# Designing a minibinder against a thiol:disulfide interchange protein

The target is a thiol:disulfide interchange protein from Marinibactrum halimedae, possibly a single domain of it.

Target sequence: MALSSCFLPYTHGVEVGETAPKFTLPDIHQSTSITLDSYKGKIVLVDFWASWCGPCRKSLPFFTDLKKEHANKPFEILAINLDESAEDGKDFLKKINTNYPILYAGADSNLPQKYGVEAMPTSFIIDAQGKIWLIHKGMKDNDKSVVRYHIKEALKGL

Starting binder sequence: SLYEAQDALFDAIDEVFEALIAEYERRVAESGSEEDKRTLDALDDAYGRFMIFVRATKKRRRQAAQ

Co-folded model of the target and the binder:
């Protein structure tokens, strides 16, 4: 009964229905800052990636398509870069067409731990009230349809 | 060096994962086999966990250099 608290600092993540951990991060060009809470009222997909992460390389182009599919809807994608140098992330992005904000957190960021990321990639869909709507691990072809379905469902609730 | 050897190993493991996942994605698309779907899920999970291990290893290497 009381044993669940023994796991907290380094294994605690978020569950569906909980408030998404807050952040304010610079964009990868470090010209402006973006705050998660400023997206209340929209459905937000948060993704963690790095230039050296093979499976993360596949998710970024999919998110470009997903953003296009929901053009003019209250939907945004925030892709959080975990490279040691923002330059490595920027160099990687020269090969990838993206249409959503890329934020820089850096290699020592604890945000993946706060979100409870156990594998990469993991997608977090956040509803208009800032609550976790879906936690989806992986980016296989079947996963894309699951993510699309849940974005569509979350948007209906607006 | 040790770090060069680690990176080469990470690259080799990455290549194996990419090849296996691509093969099972193709098999699932062609047959829809439930066994192949389970194998693909397991490969994807293992690959994702491997990426977490790579991140942690690179972090420890940076901290040891400071």

All structures and changes in binding described here come from computation, not from experiment.

## Asp41Gly and Arg55Lys

Combining Asp41Gly with Arg55Lys gives a large predicted loss against the starting design, which is the initial reference. Both positions lie on the binder's second helix, as do all those mutated below. Asp41 forms a salt bridge with target Lys140, while Arg55 rests against target Trp52 and Leu82 and hydrogen-bonds to the backbone of target Ala107 and Ser109.

Glycine removes the acid, and lysine keeps the positive charge but lacks arginine's broad array of hydrogen-bond donors. Either could matter, and the variant has no reliable modelled pose to distinguish them.

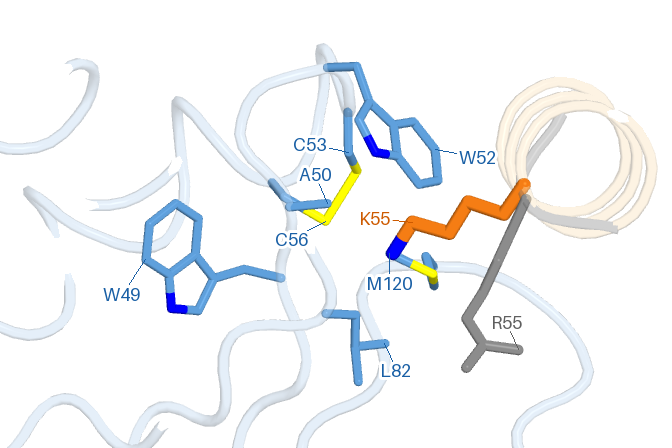
Arg55Lys, laid onto the reference pose near target Trp52 and Leu82, with the old side chain in gray, the new one in orange and target residues in blue. Here and below, any dashes link polar atoms that lie close in one sampled model; the description keeps to bonds found in a majority of the models.

## Arg62Phe

The Arg62Phe variant is predicted to bind far more weakly. In the reference, binder Arg62 lies against target Glu84 and Ala107, donates a hydrogen bond to the Ala107 backbone and pairs with target Asp108. Phenylalanine offers neither charge nor a donor, which probably makes it a poor partner for these acidic loops. No dependable bound structure emerges.

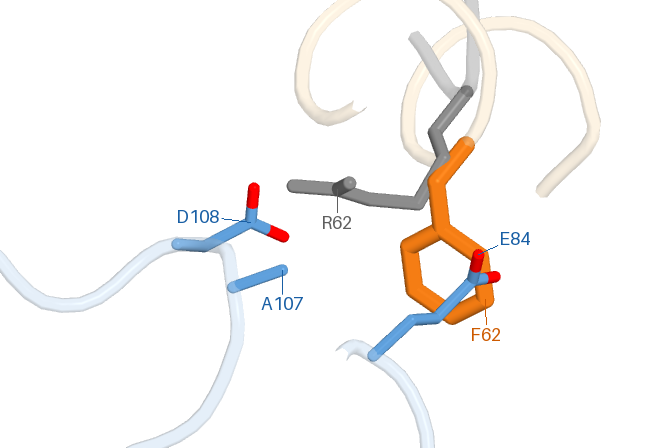
Arg62Phe, overlaid on the reference pose beside target Glu84, Ala107 and Asp108.

## Lys59Leu

With Lys59Leu, predicted binding is improved. Binder Lys59 only grazes target Asp108, whereas leucine settles against both Ala107 and Asp108. Elsewhere, binder Arg55 loses its contact with target Leu82, and binder Arg49 comes near the like-charged target Lys137.

A nearby acid does not always call for a base: nonpolar contact with this loop seems worth more than a lysine that hardly engages it. This variant becomes the reference.

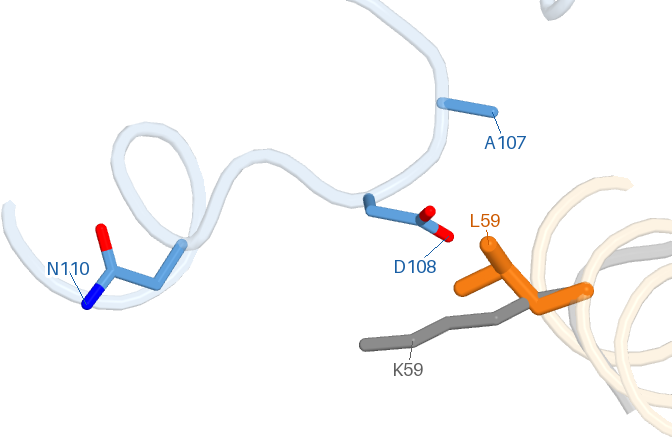
Lys59Leu beside target Ala107, Asp108 and Asn110.

## Met51Arg and Ala56Glu

Together, Met51Arg and Ala56Glu bring a predicted gain. Binder Met51 touches target Trp52, Cys53, Pro55 and Met120, and of these arginine retains only Trp52. Binder Ala56 has no consistent partner, but the longer glutamate reaches target Gln113.

The pose also shifts. Binder Asp44 moves its packing from target Lys140 to Pro55, binder Arg55 gains a hydrogen bond to the backbone of target Gly106, and binder Glu25 is no longer close to the like-charged target Asp141. The benefit may come from this reseating as much as from either side chain. Both mutations enter the reference.

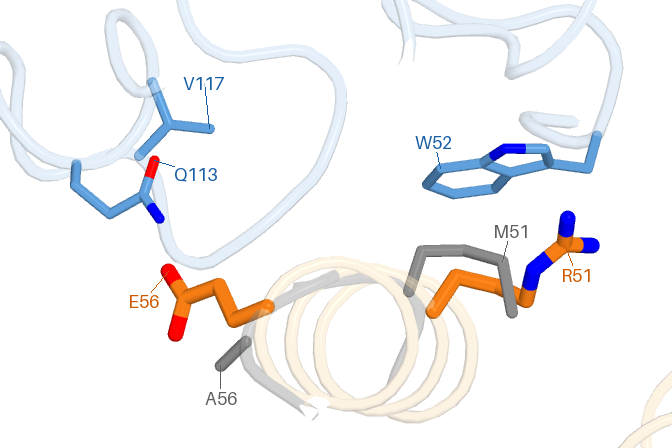
Met51Arg and Ala56Glu near target Trp52, Gln113 and Val117, with the old binder laid onto the new pose.

## Arg51Leu

Arg51Leu is predicted to be harmful. Where binder Arg51 contacts only target Trp52, leucine adds target Cys53, Pro55 and Met120, much as methionine did. However, binder Asp44 returns from target Pro55 to Lys140, and binder Glu56 loses target Gln113. A new salt bridge between binder Glu25 and target Lys58 does not make up the difference.

Wider local packing is therefore no guarantee of a gain. Arginine may favor a better seating of the whole helix, and it is retained.

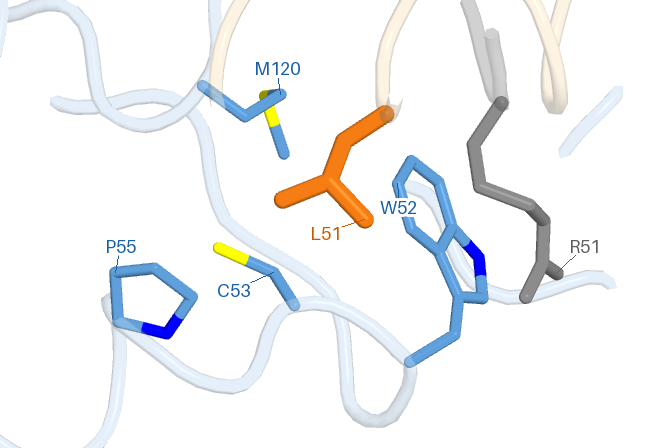
Arg51Leu with target Trp52, Cys53, Pro55 and Met120.

## Tyr47Asp

A large predicted loss follows Tyr47Asp. The ring of binder Tyr47 lies against target Trp52, which the short aspartate scarcely reaches. The likely cost is the loss of aromatic packing, perhaps compounded by placing a charge beside a largely nonpolar surface. The reference keeps its tyrosine.

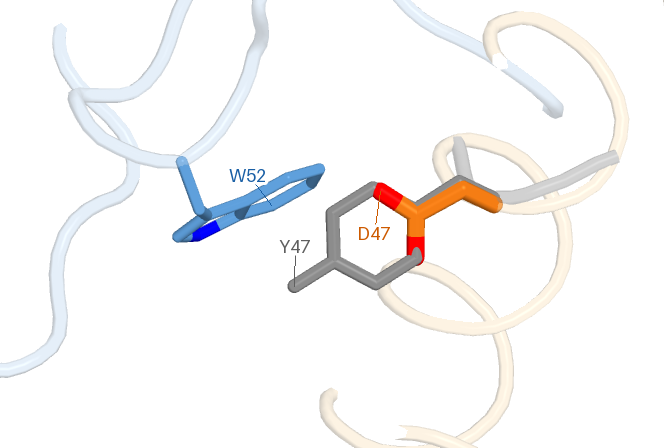
Tyr47Asp next to target Trp52.

## Gly48Leu and Lys58Glu

Predicted binding is sharply reduced when Gly48Leu accompanies Lys58Glu, and the complex cannot be modelled with confidence. In the reference, binder Gly48 skims target Trp52, Glu118 and Ala119, and binder Lys58 lightly touches target Glu84.

Faint contact need not mean spare room. Leucine may crowd a place where the helix passes close to the target, while glutamate may repel Glu84. The two effects cannot be separated here.

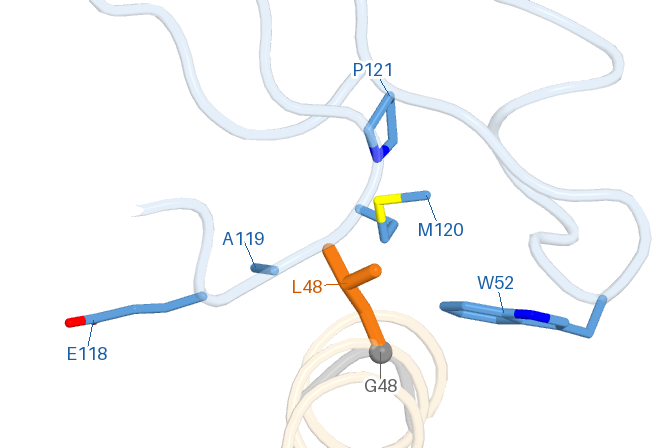
Gly48Leu, superimposed on the reference pose near target Trp52, Glu118, Ala119 and Met120.

## Glu56Asp and Arg62Pro

The variant carrying Glu56Asp and Arg62Pro is predicted to bind much more weakly, with no trustworthy pose. Binder Glu56 contacts target Gln113, and binder Arg62 forms salt bridges with target Glu84 and Asp108 while hydrogen-bonding to the Ala107 backbone.

Aspartate shortens the reach at position 56. Proline cannot make arginine's polar interactions and tends to break helices. Given the result with Arg62Phe, losing the arginine is a plausible cause, although aspartate may contribute.

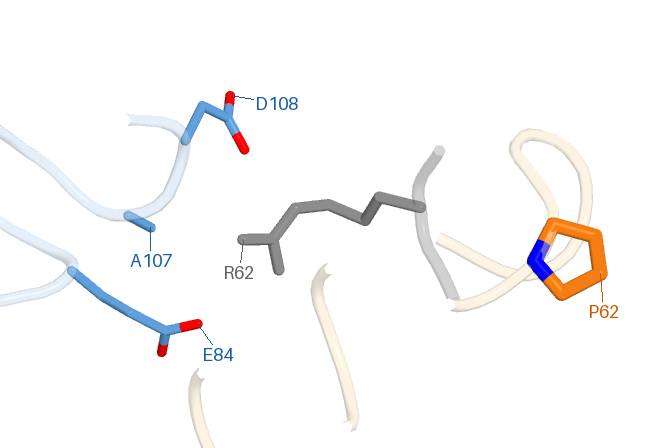
Arg62Pro, placed on the reference pose by target Glu84, Ala107 and Asp108.

## Glu56Asn and Leu59Val

Glu56Asn with Leu59Val is predicted to bind more tightly. Each smaller side chain keeps its partner: binder Asn56 touches target Gln113, and binder Val59 touches target Asp108. The additions lie elsewhere, as binder Ile52 gains contact with target Trp52 and Val117, and binder Arg55 gains a hydrogen bond to the backbone of target Leu82.

Trimming these side chains may let the helix sit closer, and removing a negative charge may suit this acidic region. Neither mutation can be credited alone, and both are carried into the new reference.

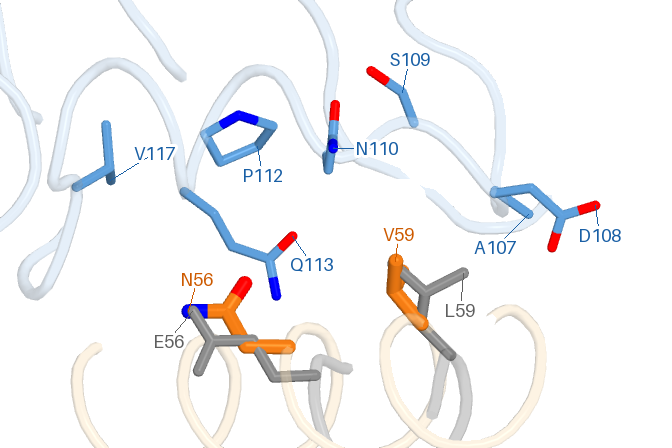
Leu59Val and Glu56Asn with target Ala107, Asp108, Pro112 and Gln113.

## Arg51Val and Arg55Glu

Pairing Arg51Val with Arg55Glu produces a severe predicted loss and leaves the binder without a convincing pose. Binder Arg51 lies on target Trp52. Binder Arg55 packs against target Leu82 and Pro112 and hydrogen-bonds to the backbone of target Leu82, Gly106 and Ser109.

Backbone carbonyl oxygens need donors, which a charged glutamate cannot supply. Valine may add to the damage, since nonpolar leucine was already unfavorable at position 51.

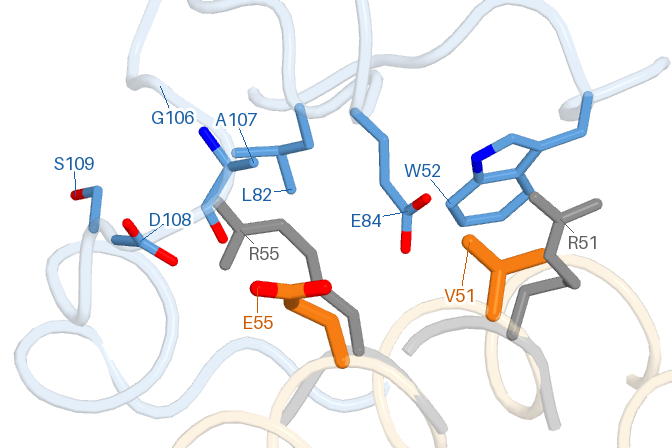
Arg55Glu and Arg51Val, overlaid on the reference pose near target Trp52, Leu82, Gly106 and Ser109.

## Arg62Tyr

Arg62Tyr reduces predicted binding. Tyrosine preserves the packing of binder Arg62 against target Asp108, but gives up the salt bridge to that residue and the hydrogen bond to the backbone of target Ala107.

The setback is milder than with phenylalanine, though the reference has changed since then. Both results suggest that bulk cannot replace arginine's charge and hydrogen bonding, and Arg62 stays.

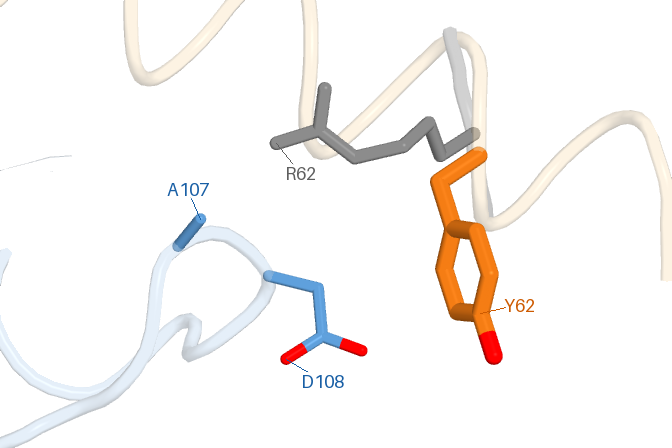
Arg62Tyr beside target Ala107 and Asp108.

## Arg49Lys and Ile52Glu

The combination of Arg49Lys and Ile52Glu is predicted to be very harmful, and its bound arrangement is uncertain. In the reference, binder Arg49 rests on target Ala119, and binder Ile52 nestles among target Trp52, Val117, Glu118 and Met120.

Lysine is a conservative replacement. Glutamate would put a negative charge on a mostly hydrophobic patch that also borders an acid, making it the likelier culprit, though it is not tested alone.

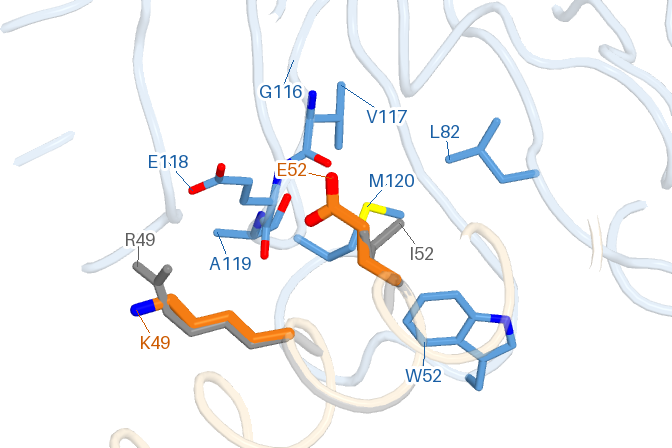
Ile52Glu and Arg49Lys, laid onto the reference pose near target Trp52, Val117, Glu118, Ala119 and Met120.

## Arg49Asn

For Arg49Asn, the result is a predicted loss. Asparagine still touches target Ala119, as binder Arg49 does. Further along the helix, binder Arg55 loses target Pro112, and binder Lys58 loses its salt bridge with target Glu84. In exchange, binder Asp45 pairs with target Lys140, and binder Asn56 hydrogen-bonds to the backbone of target Val117.

These mixed changes do not clearly explain the outcome. The reference keeps Arg49.

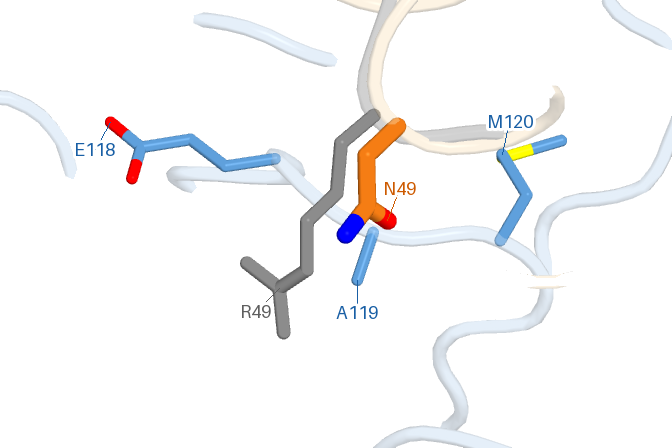
Arg49Asn alongside target Glu118, Ala119 and Met120.

## Asp44Tyr and Ile52Phe

With Asp44Tyr and Ile52Phe, predicted binding is greatly reduced. Tyrosine keeps the contact of binder Asp44 with target Pro55 and adds target Gly54. Phenylalanine touches the same target residues as binder Ile52: Trp52, Val117, Glu118 and Met120.

The neighbors fare less well. Binder Arg49 leaves target Ala119, and binder Arg55 loses both its packing and its backbone hydrogen bond with target Leu82. One or both rings may hold the helix away from its preferred position.

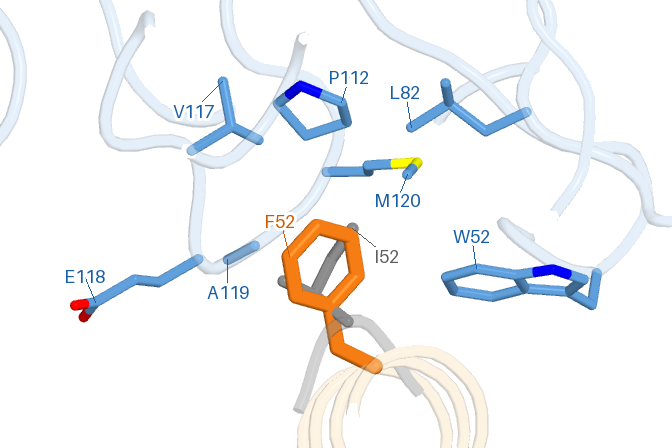
Ile52Phe among target Trp52, Leu82, Val117, Glu118 and Met120.

## Gly48His and Ile52Thr

Gly48His together with Ile52Thr is predicted to bind far more weakly, and no well-defined complex results. Binder Gly48 brushes target Trp52 and Met120, next to the patch that binder Ile52 covers.

Histidine, like leucine earlier, may be too large for position 48. Threonine keeps isoleucine's branching but is smaller and polar, so it probably covers the patch less well. Either could account for the loss.

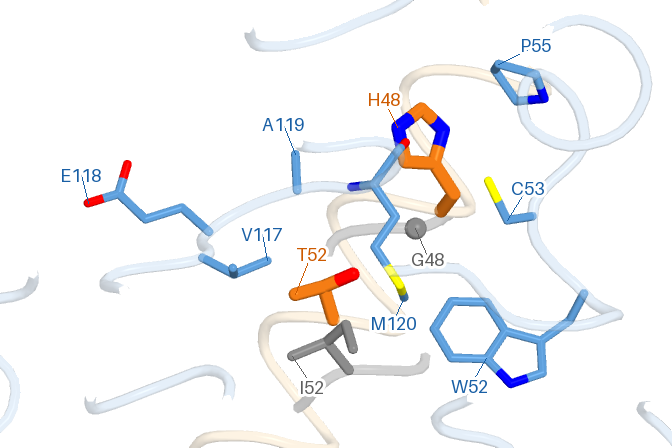
Ile52Thr and Gly48His, superimposed on the reference pose near target Trp52, Val117, Glu118 and Met120.

## Lys58Gly

Lys58Gly causes a large predicted loss. The salt bridge from binder Lys58 to target Glu84 disappears, and glycine makes no lasting contact. Binder Val59 and Arg62 also lose their packing against target Asp108, and Arg62 loses its hydrogen bond to the backbone of target Ala107, which binder Arg61 engages instead.

Besides removing a charge pair, the flexible glycine probably loosens this end of the helix. The mutation is not kept.

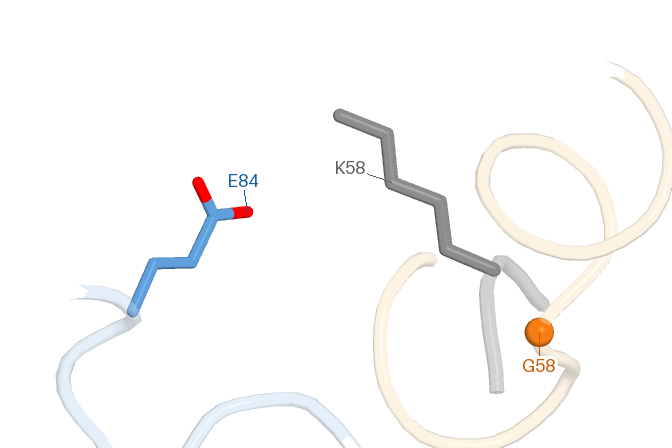
Lys58Gly opposite target Glu84.

## The final design

The best design is the variant obtained with Glu56Asn and Leu59Val. Relative to the start it carries Met51Arg, Ala56Asn and Lys59Val. It is predicted to bind much more tightly than the starting design, and its interface is modelled with confidence.

Final binder sequence: SLYEAQDALFDAIDEVFEALIAEYERRVAESGSEEDKRTLDALDDAYGRFRIFVRNTKVRRRQAAQ

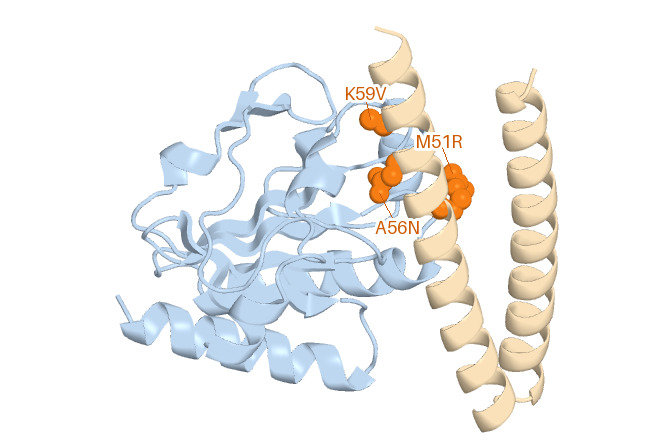
The final complex, with the target in pale blue, the binder in pale orange and side chains that differ from the start as orange spheres.

## What this target wants from a binder

The predictions favor a helix that covers target Trp52 and the neighboring Val117 to Met120 loop. The binder does this with aromatic Tyr47, long, charged Arg51 and aliphatic Ile52, flanked by Asp44 on target Pro55 and Arg49 on target Ala119. Aspartate at 47, leucine at 51 and asparagine at 49 are each disfavored. Bulk at 48 and charged, polar or aromatic replacements at 52 also look best avoided, although these appear only in paired mutations.

Further along, the predictions favor positive charges and hydrogen-bond donors. Binder Arg55 engages the backbone of target Leu82, Gly106 and Ser109, binder Lys58 pairs with target Glu84, and binder Arg62 holds target Ala107 and Asp108. Every variant that replaces one of these has reduced predicted binding, with the most direct evidence at 58 and 62. Between them, compact, uncharged side chains do best: binder Asn56 against target Gln113 and binder Val59 against target Asp108. Acids at 55 or 58, aromatic rings at 62, and glycine or proline at this end of the helix are the choices the predictions advise against.